# A minibinder for a DUF6941 protein

A tyrosine stands on a long strand of the target, a DUF6941 family protein from Herbaspirillum huttiense. That strand, its neighbours and a short helix make up the site for a 64-residue minibinder.

Target sequence: MNNRQIYVIYCDDIRVEMGNKQSLMGVYNTELVVPNLPTSLPKLAICVRIFTPADQPFKEIFIKAMLDDQVLGEAPADPSLLKEMKMSPAFDEDGKSVCYGEISIIMAFAPFVIPHECRLKIHVTIDGELFKGPPLLLRTPLENESVSFAPV

Starting binder: GSYTIEFKVNDPSKELKKLKQRTREEKGENGDESITVEALFETKDGQTIFVSFKQTVYYEEDEN

Backbone model:
């Protein structure tokens, strides 16, 4: 059974910490609200995490970031590093087996330009199958809405 | 083998300049292995774009 899913987090910044871990600062849920448009954020970061079982190694991965249907940027993610790290299950001479693999992808834009109300979208193609992350709605406040603004 | 991050922006008139790239490998106490490739790009307008790919393999020992 193919049990691949992608996890997407939008945030203001990502920092690598001691101990091979990350701090995600200013994480957004479904919306990013600014006082007016067009505008620029000092930075916006996107973290994508993808997991696969040991018996389903990745062959190719392609990531695309978009505002509505406009591509901001795109990149292949060559999984050949996982091949070098020995993805074969159950046959390691050390008595260990590979349980699963992960690819984590960060894209950070500084500044991040928002031209109008739109949705930031992440699409990932894994071995020819398209996975869509949840979009982030980039908008101004509704009339009389009281909101906390993204840092502009 | 060496691994090179490629990144492409939508505006064909912009050239991305790769300012630097680095690779690092880490092993955890549980034998988890990871390799990270990071690249910093710059557009003509001075925007920076940081891209990182990290690949991790998780191991478990057999239990009796």
């Amino acid at each position: 059974m193919n049990n691949r899913q992608i996890y997407v987090i939008y945030c203001d910044d990502i920092r690598v910490e001691m101990g091979n871990k990350q701090s995600l600062m200013g994480v957004y849920n479904t919306e990013l609200v600014v006082p007016n448009l067009p505008t620029s954020l000092p930075k916006l970061a996107i973290c994508v995490r993808i997991f696969t079982p040991a018996d389903q190694p990745f062959k190719e991965i392609f990531i695309k970031a978009m505002l509505d249907d406009q591509v901001l940027g795109e990149a292949p993610a060559d999984p050949s590093l996982l091949k070098e790290m020995k993805m074969s299950p159950a046959f390691d001479e050390d008595g260990k087996s590979v349980c699963y693999g992960e690819i984590s992808i960060i894209m950070a834009f500084a500044p991040f330009v928002i031209p109008h109300e739109c949705r930031l979208k992440i699409h990932v193609t894994i071995d020819g199958e398209l996975f869509k992350g949840p979009p982030l709605l980039l908008r101004t406040p509704l009339e009389n809405e009281s909101v906390s603004f993204a840092p502009v | 083998g060496s691994y090179t991050i490629e990144f492409k922006v939508n505006d064909p008139s912009k050239e991305l300049k790769k300012l630097k790239q680095r690779t690092r490998e880490e092993k955890g106490e549980n034998g988890d292995e990871s390799i990270t490739v990071e690249a910093l790009f710059e557009t003509k307008d001075g925007q920076t774009i940081f891209v990182s790919f990290k690949q991790t393999v998780y191991y478990e020992e057999d239990e009796n």

Every structure and every verdict on binding here comes from computation, not from experiment.

The binder's third strand pairs with the target's backbone from Ser97 to Ala110, passing Tyr100, while its N-terminal loop lies alongside. Each variant is made from the best design so far, called the template. Target residues are labelled as such, and all others are the binder's.

## Along the paired strand

How does the variant with Glu6 to Arg and Lys54 to Leu compare with the starting template?

Result: It is predicted to underperform. Leu54 keeps the backbone bond to target Ser104 but cannot replace the lysine's hydrogen bond to target Asn20, a plausible cost. Arg6 settles against target Pro76, while Val57 loses touch with target Met85.

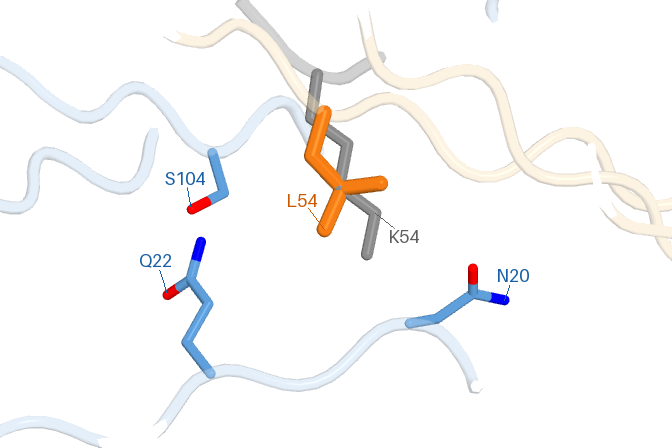
Lys54 to Leu beside target Asn20, Gln22 and Ser104, with the old side chain gray, the new one orange and target residues blue. Each close-up shows one of several predicted models, with close polar atoms joined by dashes; the discussion ignores those that don't recur across predictions.

Is the variant with Ile35 to Thr and Glu61 to Asp worth synthesizing for tighter binding?

Result: Yes, the prediction favors it. Glu61 only rests against target Lys96, whereas the shorter Asp61 forms a salt bridge with it, which may explain the gain. Thr35 keeps contact with target Leu81 but gives up target Met85. Both mutations enter the template.

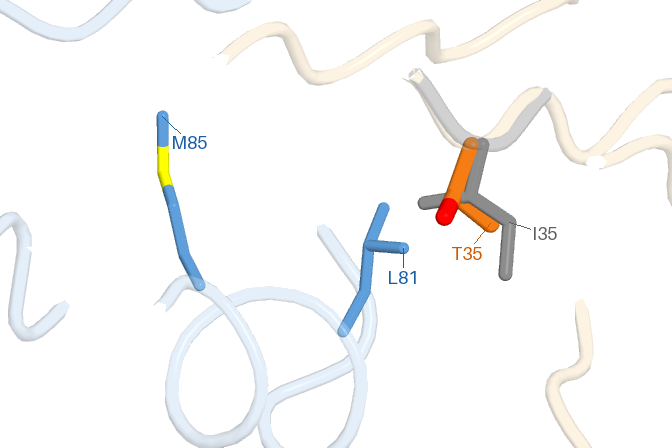
Ile35 to Thr beside target Leu81 and Met85.

## The loop at Phe7 and the strand's far end

Does Phe7 to Lys, with Asn30 to Trp and Glu60 to Val, give a stronger binder, a weaker one or no change?

Result: A much weaker binder is predicted. The phenyl ring covers target Gly73, Glu74 and Met107, but the charged lysine finds no lasting partner. Trp30 loses a backbone hydrogen bond to target Lys96, and Val60 pairs with target Val98 instead of Ser97. The whole binder shifts, so blame is hard to assign.

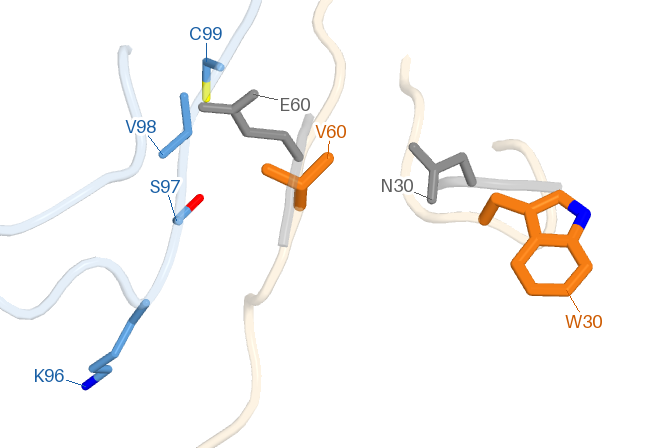
Glu60 to Val and Asn30 to Trp beside target Lys96, Ser97, Val98 and Cys99.

Does binding get better or worse with Phe7 to Asn and Thr48 to Val?

Result: Worse, the model suggests. The small, polar Asn7 abandons the ring's contacts. Val48 keeps its backbone pairing with target Ala110 but lacks the hydroxyl that makes a second hydrogen bond there. Either loss could matter.

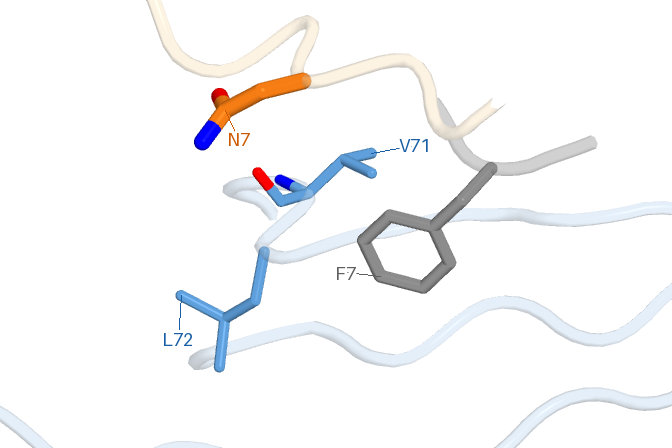
Phe7 to Asn near target Val71 and Leu72, with the old binder overlaid on the new pose.

Is the variant with Glu6 to Gln, Phe53 to Tyr and Glu60 to Ile at least as good as the template?

Result: No, it is expected to fall short. Tyr53 adds a hydrogen bond to the backbone of target Pro76 but stops packing against target Ala75. Gln6 leans on target Pro76, and Ile60 moves its backbone bond from target Ser97 to Val98. These trades reveal no clear culprit.

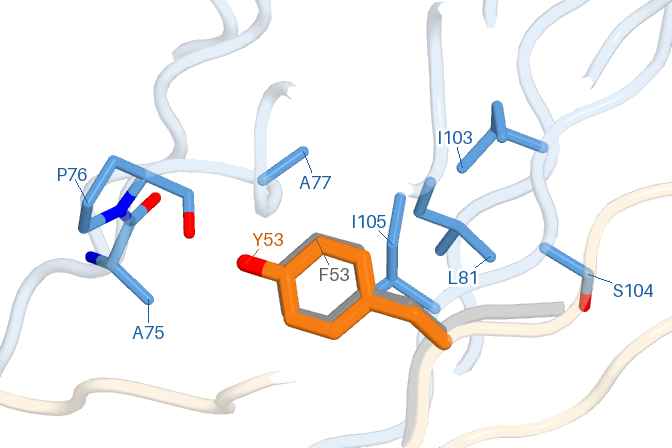
Phe53 to Tyr beside target Ala75, Pro76, Ala77 and Ile105.

Is Phe7 to Val, with Lys54 to Arg and Glu60 to Gly, beneficial, detrimental or neutral?

Result: Neutral, as computed. Arg54 preserves the hydrogen bond to target Asn20, as suits another long, polar side chain. Val7 only grazes the target, so the ring is apparently dispensable in this combination. Gly60 also pairs with target Val98, so that switch need not be costly.

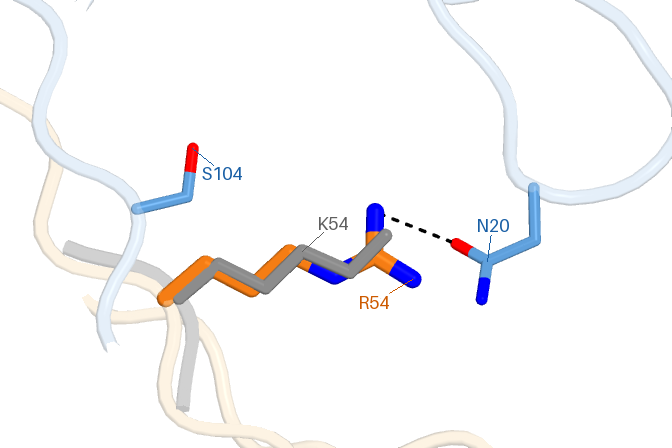
Lys54 to Arg beside target Asn20 and Ser104.

## The middle of the strand

How do Lys54 to Trp and Val57 to Glu affect the binder?

Result: The variant is predicted to fall far below the template. Trp54 presses against target Asn20 without the lysine's hydrogen bond. Val57 lies on the nonpolar target residues Met85 and Val98, whereas Glu57 brings a negative charge close to target Glu84. Backbone bonds to target Tyr100 and Glu102 also vanish, suggesting that the strand pairing loosens.

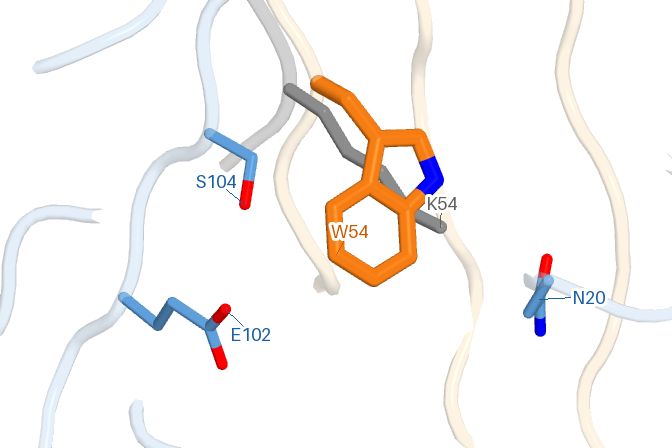
Lys54 to Trp beside target Asn20, Glu102 and Ser104.

Would Ser34 to Asn, Gln55 to Leu and Asp61 to Gln be worth making for a tighter grip?

Result: Probably not, as predicted binding is about unchanged. Leu55 trades a hydrogen bond to the backbone of target Leu81 for wider packing, adding target Glu84 and Ile103. Uncharged Gln61 loses the salt bridge to target Lys96, so a gain and a loss may cancel. Position 34 only brushes target Asn20 either way.

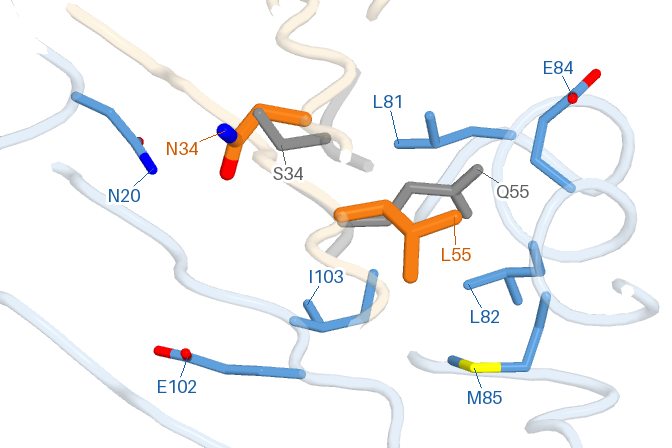
Gln55 to Leu and Ser34 to Asn, with target Asn20, Leu81, Glu84, Met85 and Ile103.

Where does the variant with Lys8 to Met, Phe50 to Met and Val51 to Glu belong: stronger, weaker or unchanged?

Result: Far weaker, by prediction. No reliable bound arrangement emerges, so the new contacts are unknown. In the template, Lys8 pairs with target Glu74, Phe50 rests on target Ile106, and Val51 skims that same residue. A charge in these oily surroundings is one possible cause.

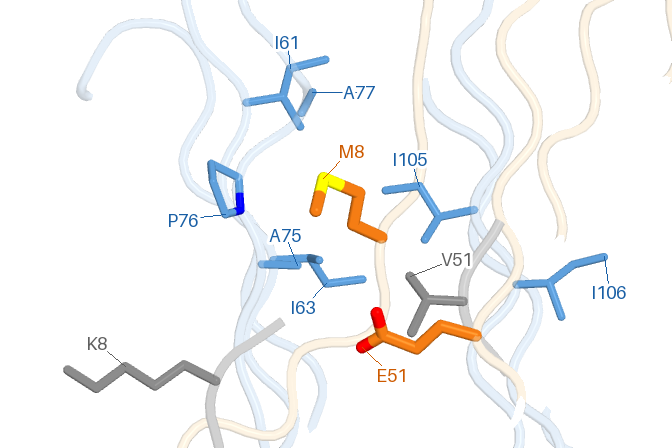
Lys8 to Met and Val51 to Glu, overlaid on the template's pose, with target Ile61, Ile63, Ile105 and Ile106.

With Phe50 to Tyr and Phe53 to Tyr, does the hold on the target tighten or loosen?

Result: Neither, in the model. Tyr50 still covers target Ile106 and also packs against target Ala108. Tyr53 again bonds to target Pro76 and retains target Ala77 and Ile105, though Gln55 loses its hydrogen bond. Both sites seem to accept a hydroxyl on the ring.

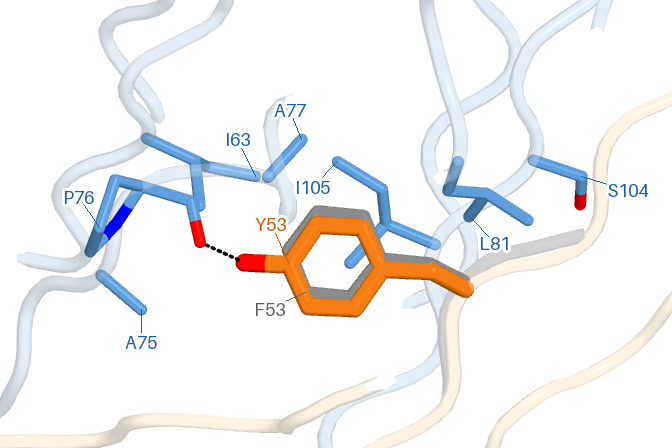
Phe53 to Tyr beside target Ala75, Pro76, Ala77 and Ile105.

## The N-terminal loop and the helix side

Does the variant with Tyr3 to Ser, Glu6 to Thr and Phe50 to Tyr at least match the template?

Result: No, it is computed to fall below it. Tyr3 spans target Ser80, Leu81 and Glu84 and hydrogen-bonds to the last. Ser3 bonds to target Ser80 and still touches Leu81, but no longer reaches Glu84. Thr35 and Gln55 also stop packing against target Leu81. Since Thr6 and Tyr50 change few contacts, the missing ring is the likeliest cause.

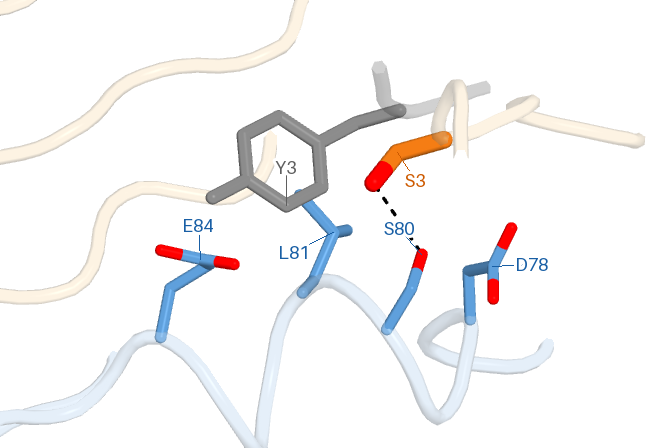
Tyr3 to Ser beside target Asp78, Ser80, Leu81 and Glu84.

Which label fits Tyr3 to Thr with Glu60 to Thr: beneficial, detrimental or neutral?

Result: Detrimental, the prediction says. Thr3 meets target Asp78 and Ser80 but leaves target Leu81 and Glu84, again suggesting that a small hydroxyl side chain cannot replace the ring. Thr60 loses the backbone bond to target Ser97, which may contribute.

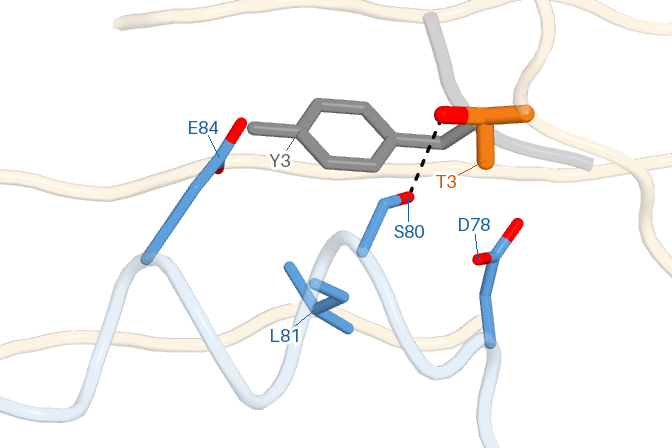
Tyr3 to Thr beside target Asp78, Ser80, Leu81 and Glu84.

How does Glu6 to His with Ser52 to Glu measure up?

Result: It is expected to match the template. His6 stays at the fringe of the interface. Glu52 keeps the backbone bond to target Ile106 and adds some packing there, while Gln55 loses its hydrogen bond. Position 52 seems to work mainly through its backbone.

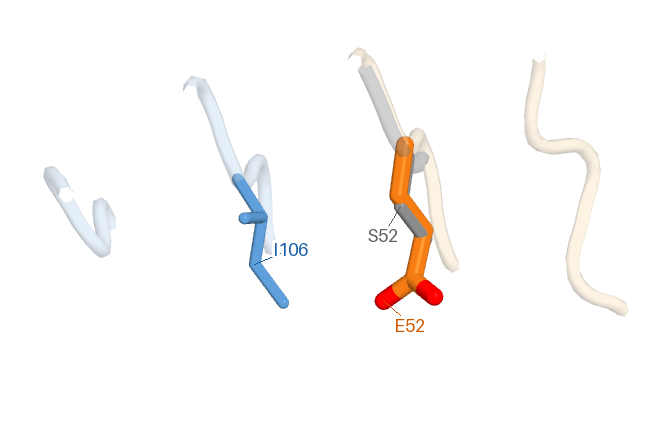
Ser52 to Glu beside target Ile106.

Is the variant with Phe50 to Pro, Phe53 to His and Asn64 to Tyr worth synthesizing?

Result: No, it is predicted to bind far worse, and the model cannot place it with confidence. Proline lacks the amide hydrogen used in strand pairing, so it plausibly disrupts the link to target Ala108. Histidine is more polar than the ring it replaces against target Ile105. Asn64 has no lasting contact to lose.

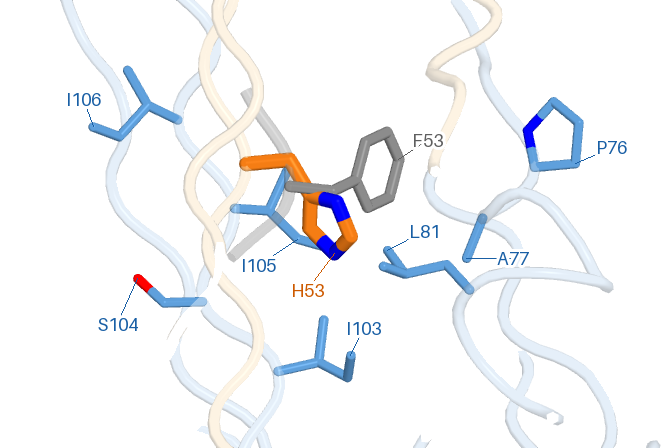
Phe53 to His, overlaid on the template's pose, with target Pro76, Ala77 and Ile105.

Do Glu6 to Asp, Asn10 to Pro and Gln55 to Leu make a stronger, weaker or unchanged binder?

Result: A stronger binder is predicted. Leu55 again packs against target Leu81, Glu84, Met85 and Ile103, a largely nonpolar patch, this time with Asp61 retained. Asp6 rests on target Pro76, and Pro10 keeps contact with target Val71 while perhaps stiffening the loop. Phe7, Val9 and Phe53 gain target Ala75, Leu72 and Ile63, respectively. The three mutations share the credit and enter the template together.

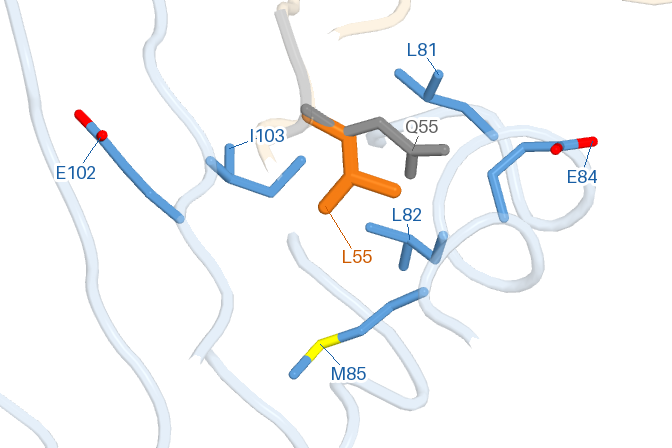
Gln55 to Leu beside target Leu81, Glu84, Met85 and Ile103.

Does binding improve or worsen with Ser2 to Ala and Gly28 to Asp?

Result: Most likely neither, by computation. Position 2 just skims target Asp78 before and after, and position 28 stays clear of the target. The template stands.

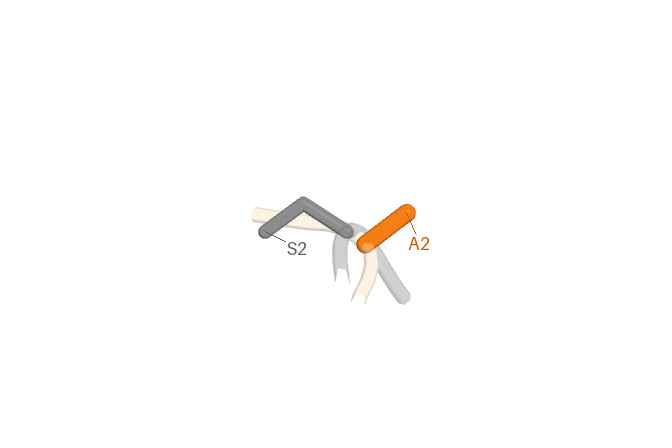
Ser2 to Ala, with no target residue near enough to draw.

## The whole interface

The best design carries Glu6 to Asp, Asn10 to Pro, Ile35 to Thr, Gln55 to Leu and Glu61 to Asp. It is predicted to bind far better than the start, with a confidently modelled interface.

Final binder: GSYTIDFKVPDPSKELKKLKQRTREEKGENGDESTTVEALFETKDGQTIFVSFKLTVYYEDDEN

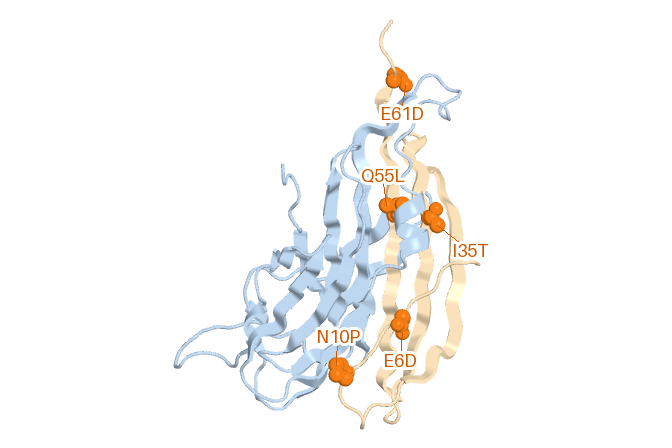
The final complex, with the target pale blue, the binder pale orange and side chains that differ from the start as orange spheres.

The predictions favor an unbroken strand from Thr48 to Tyr58, paired with target Ala110 through Tyr100. Along it they favor aromatic rings at 50 and 53, against target Ile106 and Ile105, and a long hydrogen-bond donor at 54, lysine or arginine, for target Asn20. Nonpolar side chains at 55 and 57 suit the patch around target Met85. Aspartate at 61 may help, though its salt bridge is not seen in the final model.

In the loop, they favor tyrosine at 3 against the target's helix and a nonpolar residue at 7. Because mutations come in groups, the cautions are inferences: avoid proline within the paired strand, acids at 51 or 57, small polar residues at 3, and polar ones at 7.